The target is protein YeeZ from Cytophagales. Its binding site combines a patch of aromatic and polar side chains with a neighbouring surface that offers arginine, lysine and exposed backbone groups. The binder is a 73-residue miniprotein with three helices and an aspartate-rich loop.

Target sequence: MMNTSKRTCSLIGLGWLGLPLAERLLTLGYRVSGSTTTPDKVATLRHKGIHAIELRLSPAPEGDLPTLLDTDVLVVNVPPRAGQFGDQYHPEQMRLLAEAVRGSRIQHIIYVSSTSVYPELSRDVYEEDVQSPAQSAAPALATAEQYWLALAPERAVTVVRCAGLMGGSRIPGKYVAGRTVESGTLPVNYLHQVDAVGLLSAVIEQGLAGTFNAVAPQHPTREAVYRQSCAAFGYAEPTFVTPDKPLPFKRINGDRLTQATAYRFVYPDPLSFPYQP

Starting binder sequence: MSEYLRIILRFNEGASREELINFLERHREYRAQRRARRARYGPDDDDDDDFDDDDDEEEFERDDQMLLDMLRN

Folding the sequences together gives this model.
Amino acid sequence: MMNTSKRTCSLIGLGWLGLPLAERLLTLGYRVSGSTTTPDKVATLRHKGIHAIELRLSPAPEGDLPTLLDTDVLVVNVPPRAGQFGDQYHPEQMRLLAEAVRGSRIQHIIYVSSTSVYPELSRDVYEEDVQSPAQSAAPALATAEQYWLALAPERAVTVVRCAGLMGGSRIPGKYVAGRTVESGTLPVNYLHQVDAVGLLSAVIEQGLAGTFNAVAPQHPTREAVYRQSCAAFGYAEPTFVTPDKPLPFKRINGDRLTQATAYRFVYPDPLSFPYQP
Amino acid sequence: MSEYLRIILRFNEGASREELINFLERHREYRAQRRARRARYGPDDDDDDDFDDDDDEEEFERDDQMLLDMLRN
Repeated sequence: MMNTSKRTCSLIGLGWLGLPLAERLLTLGYRVSGSTTTPDKVATLRHKGIHAIELRLSPAPEGDLPTLLDTDVLVVNVPPRAGQFGDQYHPEQMRLLAEAVRGSRIQHIIYVSSTSVYPELSRDVYEEDVQSPAQSAAPALATAEQYWLALAPERAVTVVRCAGLMGGSRIPGKYVAGRTVESGTLPVNYLHQVDAVGLLSAVIEQGLAGTFNAVAPQHPTREAVYRQSCAAFGYAEPTFVTPDKPLPFKRINGDRLTQATAYRFVYPDPLSFPYQP
Repeated sequence: MSEYLRIILRFNEGASREELINFLERHREYRAQRRARRARYGPDDDDDDDFDDDDDEEEFERDDQMLLDMLRN
């Protein structure tokens, strides 16, 4: 007999990653709600089958948050925008949002974090290398993670530390076109959009809890990836110079999530990532 | 007043004059460090802000300076 229990999922943040994730969840049979700050997008999102709800985090939630929180699963995918607002804005948004979530019926929370929490330890980096803000290269982001983790174990909480998200118009060579850079020998830590969606979907489907790195398993050099994408898309090739001392680096290990989900990468090698300029 | 400044002031609502000055100075230092790193090494792989439009940084810097000037008078 078919198990057709339909689950609901709300996404706070329907941007570059959130929208394709929402579309994937619809194909998996979820009822999907999502936040937008733009009233004009409501009709477009509803045409896609997403129950769009106007919400802004300024930093306190403004809008119909109670409807978004009436859900089985919550995905929190809010860009920190630290370059724009400083590093303390995002943690305050997350503190206030997590407090509102505490009283909800939500069974599973997925917080989309970043491998930017890790310092450049010049070795393979694992989830245990940052367990507190004091250990982090981005203490404010690590603090935001802890606001969400504090809601466990009453409900499942997953922190997914995504590596550098690439695909679509995010093309590595675009951002270094014609420049001189010293970082060419560093390994990349990338994750293709398709696999970010795939891994997050697997986390949601399996109810997986814990802290996980999400990264493509292969780490070619920045030079190799930049040269390739510049050649493929007509960007001016950068010039690579050797620094006086070896640069610190990090090589993010993603095996924990892959093994826990049994996920098979569509794009395990950043040298094979497709783009849509 | 720009939307950026409205958000900054709202975020710092209730802060003392000195606290807001310190916030703005640390914010400008943060952007300056990121800009210098990006110029020398290219974008950090896992920092989404390094893939955003650079034009906005100059505008934010100008707004920060305007607010600092007001607070120090």

All structures and binding effects described here come from computation, with none measured experimentally.

At the start, the binder's first helix lies against target Phe85 and Tyr89, its second helix runs from target Gln84 towards Glu182, and its loop reaches target Arg170, Arg222 and Lys250. Each candidate is made from, and compared with, the current lead, initially this starting design.

## Candidate 1: Y4H

Y4H improves predicted binding and is carried forward. In the binder's first helix, Tyr4 rests against target Phe85. Histidine keeps that contact while also packing against target Gln84 and hydrogen bonding to it. The smaller, polar ring plausibly suits a spot bordered by both an aromatic group and an amide.

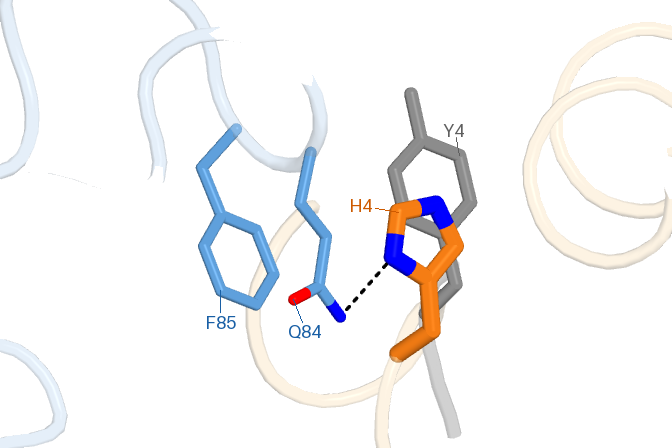
Y4H beside target Gln84 and Phe85, with the old side chain in gray, the new one in orange and target residues in blue. Dashes in these pictures mark polar contacts in a single prediction; the description keeps to bonds found in a majority of the models.

## Candidate 2: F11Y

With F11Y, computed binding goes down sharply, and the mutation is discarded. Phe11, in the binder's first helix, nestles among target Pro59, Gln88, Tyr89 and Glu92. Tyrosine loses the Gln88 contact and gains no hydrogen bond, suggesting that this niche cannot compensate for enclosing a hydroxyl group.

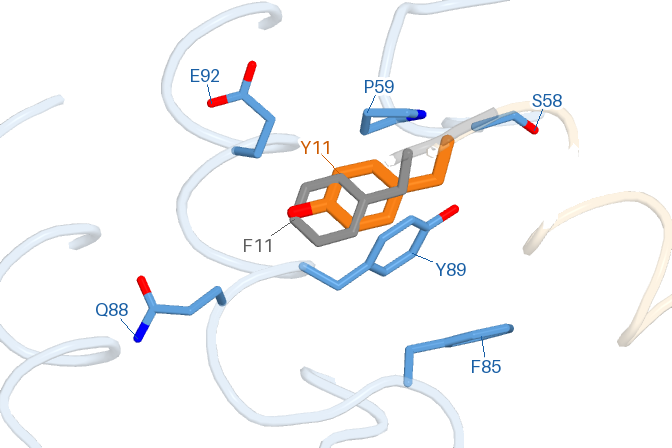
F11Y among target Pro59, Gln88, Tyr89 and Glu92.

## Candidate 3: F23M

F23M leaves predicted binding essentially unchanged and is not adopted. Phe23, in the binder's second helix, only grazes target Phe85, and methionine makes no lasting contact with the target. There appears to be little to lose here.

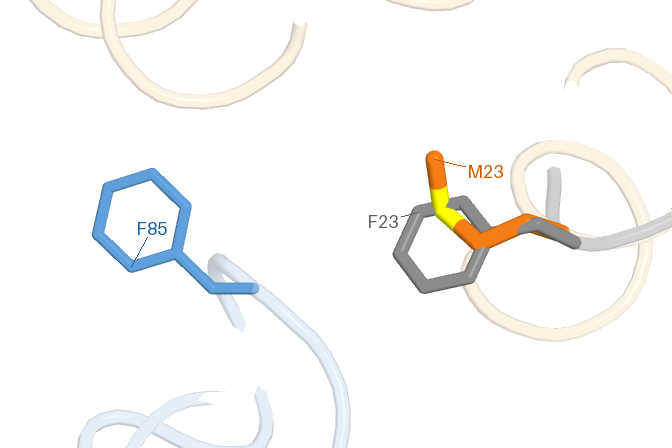
F23M near target Phe85.

## Candidate 4: I7M/R34L

I7M/R34L underperforms in silico, so the current lead stands. Ile7 in the binder's first helix spans target Phe85 and Tyr89, whereas methionine retains only Phe85. In the second helix, binder residue 34 merely brushes target Ala82 and Gly83, whether arginine or leucine. Losing Tyr89 is a plausible cause, but the binder also shifts on the target, and the mutations' effects cannot be separated.

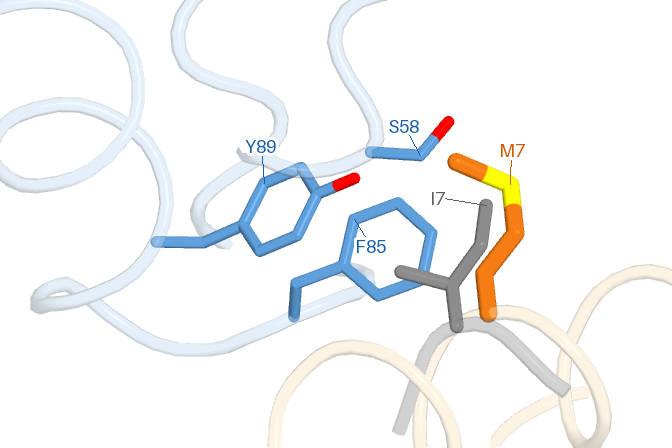
I7M with target Ser58, Phe85 and Tyr89.

## Candidate 5: D45S

D45S is predicted to be harmful and is dropped. Asp45, in the binder's loop, forms a salt bridge with target Arg222, hydrogen bonds to the backbone of Asn189 and lies against Tyr190. Serine stays against Tyr190 but loses the polar interactions. A new backbone hydrogen bond to target Gly164 apparently does not make up for the missing carboxylate.

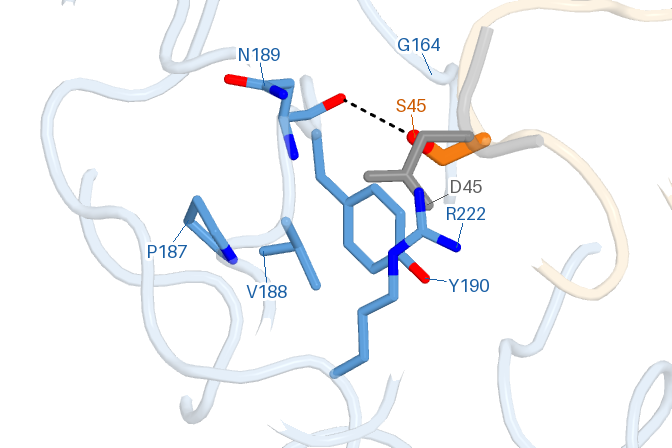
D45S with target Gly164, Asn189, Tyr190 and Arg222.

## Candidate 6: D45A

Predicted binding is reduced by D45A, and aspartate stays. Alanine gives up the interactions with target Asn189 and Tyr190, only skims Arg222, and the binder settles differently. Together with the serine result, this suggests that a small side chain is not enough here without the acidic group.

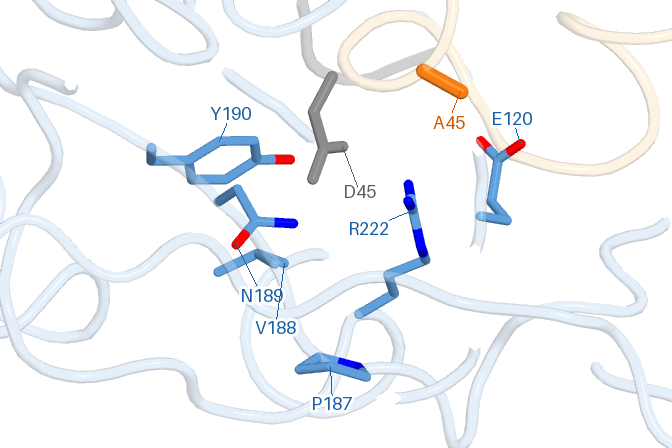
D45A with target Asn189, Tyr190 and Arg222.

## Candidate 7: F11E

F11E underperforms by a wide margin in silico and is rejected. Of the target residues that surround binder Phe11, glutamate contacts only Tyr89. The loss of the ring's broad nonpolar surface probably matters, and a negative charge near target Glu92 may add to the cost.

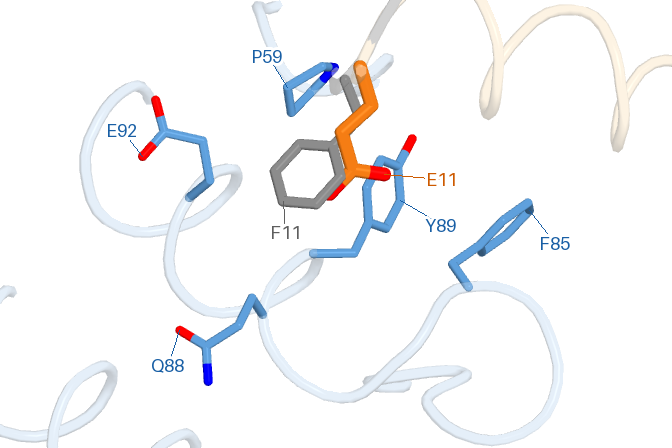
F11E among target Pro59, Gln88, Tyr89 and Glu92.

## Candidate 8: D44W/D46N

Computed binding goes down with D44W/D46N, and neither loop mutation is kept. Binder Asp44 sits close to the like charge of target Glu120, while tryptophan instead packs against target Met166, Tyr175 and Tyr190. Binder Asp46 hydrogen bonds with target Ser114, Thr115 and Ser116 and forms a salt bridge with Lys250. Asparagine manages only a contact with Ser116 and a hydrogen bond to Lys250. The eroded polar network may outweigh the new packing, although the paired mutations and a shift in the binder's placement leave the cause uncertain.

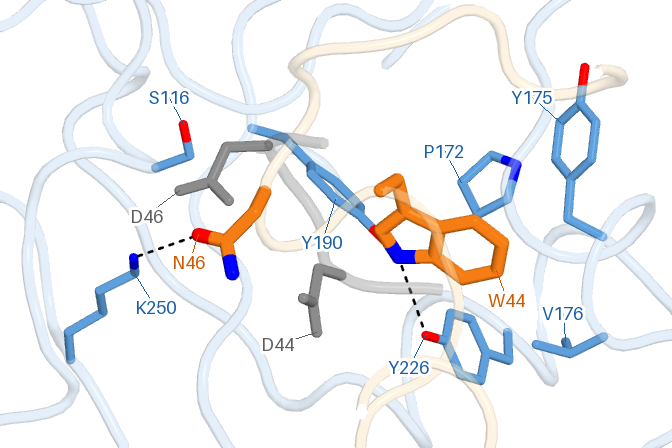
D44W/D46N with target Ser116, Tyr175, Tyr190 and Lys250.

## Candidate 9: R10Y

R10Y is predicted to be very harmful and is set aside. Arg10, in the binder's first helix, forms a salt bridge with target Glu62 and a hydrogen bond with Ser58. Tyrosine turns to target Pro59 and Glu92, hydrogen bonding to the latter. Binder His4 meanwhile loses target Gln84, and binder Ile8 loses target Phe85, so the arginine may help to seat the whole helix.

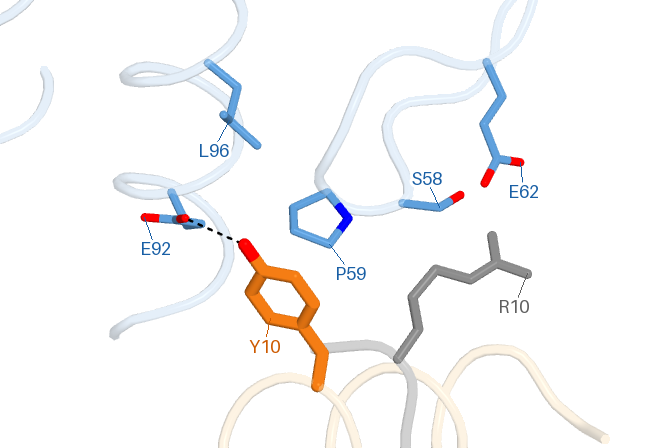
R10Y with target Ser58, Pro59, Glu62 and Glu92.

## Candidate 10: Y41F/F60W

Y41F/F60W outperforms the current lead in silico, and both mutations are carried forward alongside Y4H. In the binder's second helix, Phe41 behaves as tyrosine does, packing against target Glu182 and Leu247 while its backbone hydrogen bonds to Ser183 and Arg222. In the third helix, binder Trp60 takes over phenylalanine's contact with target Gln84. Elsewhere, binder Arg6 gains a salt bridge with target Glu62, though it also nears the like charge of target Arg56. The broader tryptophan ring may cover Gln84 better, but neither mutation can be credited alone.

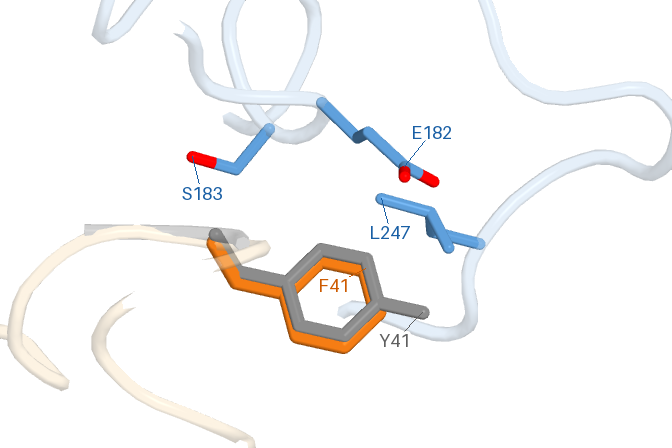
Y41F with target Glu182, Ser183 and Leu247.

## Candidate 11: W60K

W60K greatly reduces predicted binding, so tryptophan remains. Lysine still touches target Gln84, but a flexible, charged chain is probably a poor substitute for a flat ring. Further away, binder Arg6 loses its salt bridge with target Glu62, and binder Asp46 its contact with target Ala163.

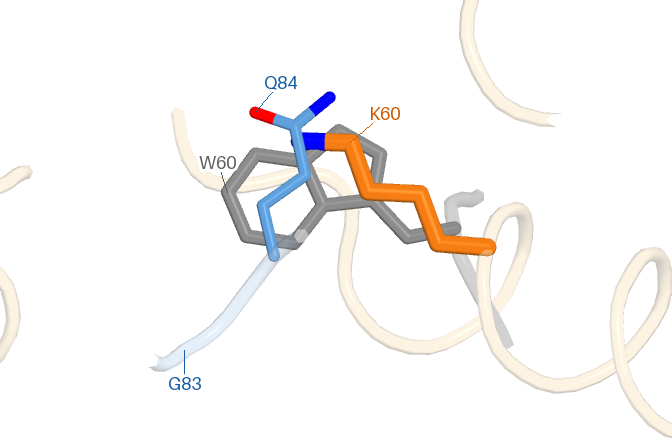
W60K beside target Gly83 and Gln84.

## Candidate 12: R34F/D46E

R34F/D46E is predicted to be harmful and is not retained. Binder Arg34 has only a glancing contact with target Gly83, and phenylalanine has none that persists. Binder Glu46 preserves the links to target Ser114, Thr115 and Lys250 and adds a hydrogen bond to Asn189, but lets go of Ser116 and Ala163. Backbone hydrogen bonds from the second helix to target Glu182 and Ser183 also disappear. Length may therefore matter as well as charge at position 46, though R34F could contribute.

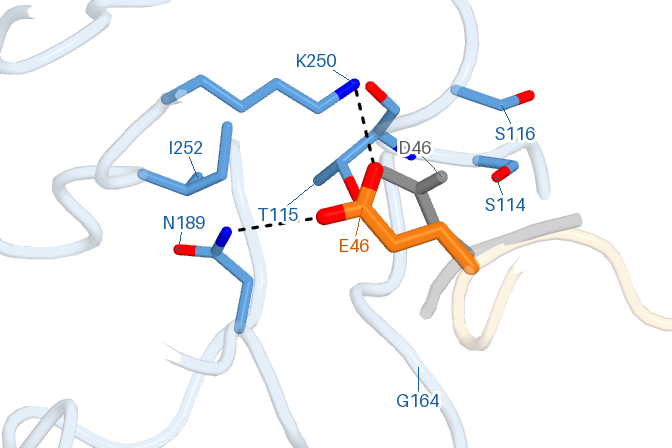
D46E with target Ser114, Thr115, Ser116, Asn189 and Lys250.

## Candidate 13: I7W

With I7W, computed binding goes down steeply, and isoleucine stays. Tryptophan keeps the contacts with target Phe85 and Tyr89, hydrogen bonds to the Phe85 backbone and extends to Pro59, Gln88 and Glu92. These added contacts do not themselves explain the result. The bulky ring may crowd the niche used by binder Phe11 and unsettle the helix, consistent with binder His4 losing its hydrogen bond to target Gln84 and binder Arg6 its salt bridge to target Glu62.

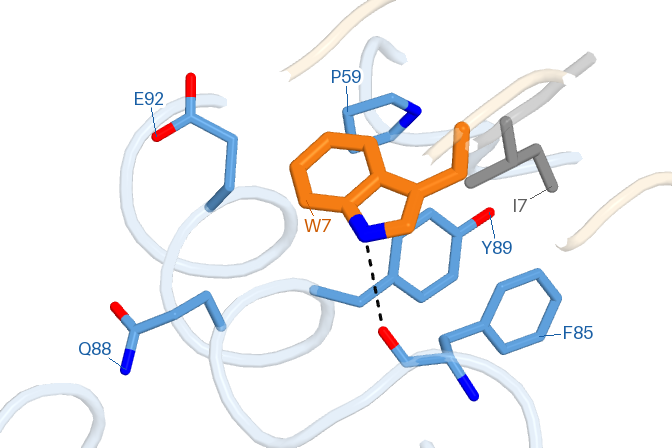
I7W among target Pro59, Phe85, Gln88, Tyr89 and Glu92, with the old binder superimposed on the new pose.

## Candidate 14: I8M

I8M is predicted to be harmless but offers no clear gain, so the current lead stands. At this position in the binder's first helix, isoleucine and methionine both lean on target Phe85, which seems to accept either nonpolar shape.

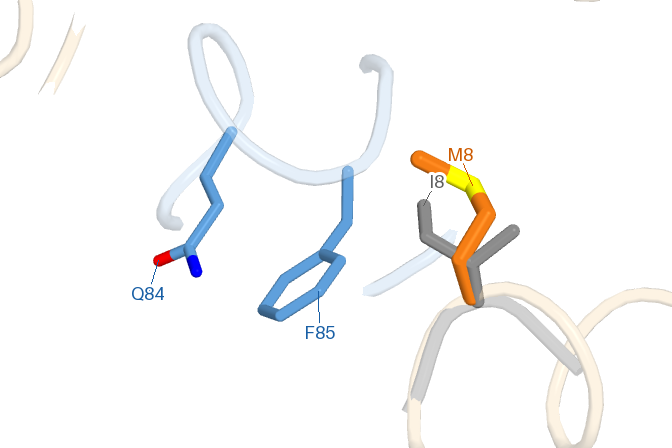
I8M beside target Gln84 and Phe85.

## Candidate 15: D45N/D49E

Predicted binding is much reduced for D45N/D49E, and the pair is dropped. Binder Asn45 packs against and hydrogen bonds to target Tyr190, but lacks aspartate's links to Val188, Asn189 and Arg222. Further along the loop, binder Glu49 keeps aspartate's hydrogen bonds to the backbone of target Ala82 and Gly83 and also bonds to that of Arg81. The lost salt bridge at position 45 is the likelier cause, given the serine and alanine results, but D49E may share responsibility.

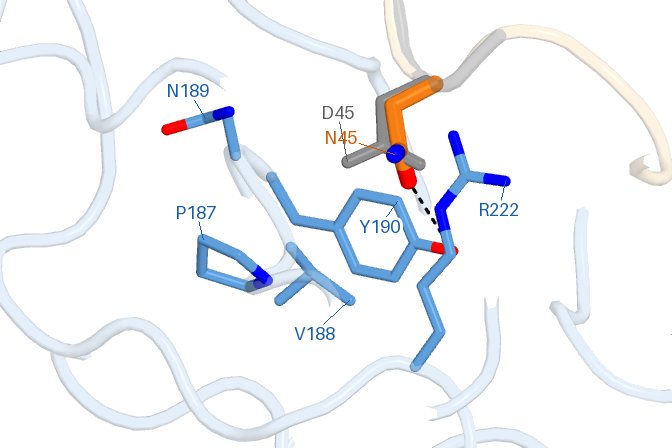
D45N with target Val188, Asn189, Tyr190 and Arg222.

## Candidate 16: H4V/D45Q

H4V/D45Q severely underperforms in silico and is discarded. Binder Val4 still meets target Phe85 but loses histidine's packing and hydrogen bond with Gln84. Binder Gln45 lies against target Met166 and Tyr190, without aspartate's bonds to Asn189 and Arg222. Polar interactions vanish in separate parts of the interface, and both losses may count.

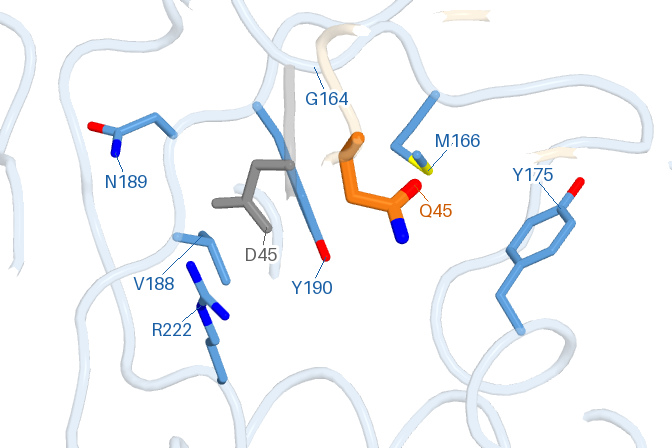
D45Q with target Met166, Asn189, Tyr190 and Arg222.

## Candidate 17: H27N

Computed binding goes up with H27N, which joins the current lead. His27, in the binder's second helix, packs against target Gly83 and Gln84 and hydrogen bonds to their backbone. Asparagine makes only faint contact with target Gln84, Phe85 and Gly86, while binder Tyr30 gains a contact with target Gly83. The contacts do not readily explain the improvement, although a smaller side chain may let the helix settle more comfortably.

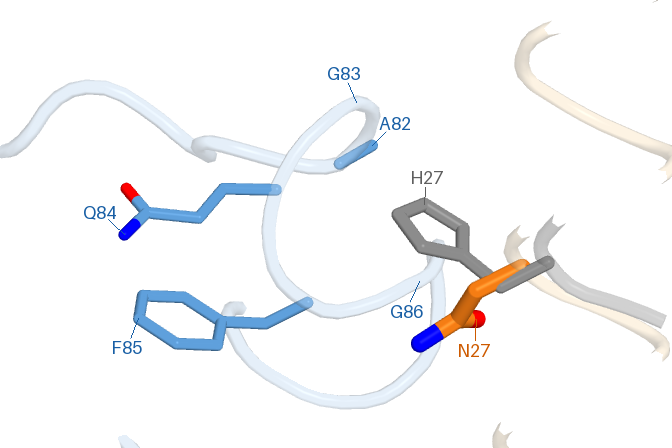
H27N beside the target segment from Ala82 to Gly86.

## The resulting design and the target's preferences

The best design overall is candidate 17, which carries Y4H/H27N/Y41F/F60W. Its predicted binding is greatly improved over the start, and its interface is modelled with confidence.

Final binder sequence: MSEHLRIILRFNEGASREELINFLERNREYRAQRRARRARFGPDDDDDDDFDDDDDEEEWERDDQMLLDMLRN

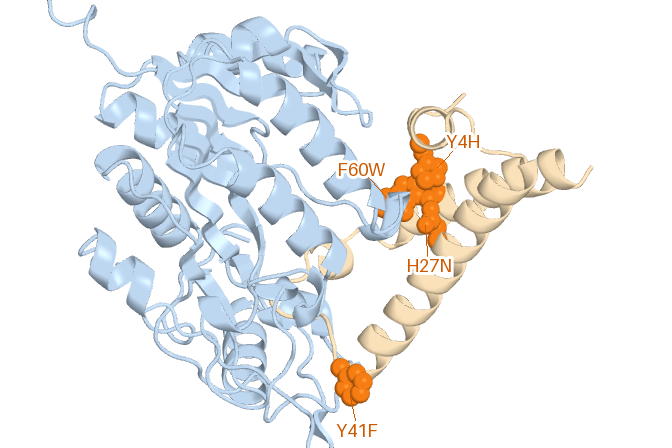
The whole final complex, with the target in pale blue, the binder in pale orange and the side chains of Y4H/H27N/Y41F/F60W as orange spheres.

Around target Phe85 and Tyr89, the predictions favor closely fitted nonpolar side chains: phenylalanine at binder position 11, isoleucine at 7, and either isoleucine or methionine at 8. They also favor polar partners flanking this patch, with binder His4 facing target Gln84 and binder Arg10 facing target Glu62. Asparagine is preferred to histidine at binder position 27, an aromatic ring to lysine at 60, and Phe41 with Trp60 to the starting pair.

In the binder's loop, the predictions favor short acidic side chains. The case is clearest for Asp45, which pairs with target Arg222. Binder Asp46, at target Lys250, and binder Asp49, at the backbone of target Ala82 and Gly83, also look worth keeping, although the evidence comes only from paired mutations.

The changes to avoid, as modelled, are removing the charge at binder position 45, adding a hydroxyl or an acid at 11, and placing tyrosine at 10 or tryptophan at 7. For this target, a side chain that fits its surroundings appears to be worth more than one that simply touches more of them.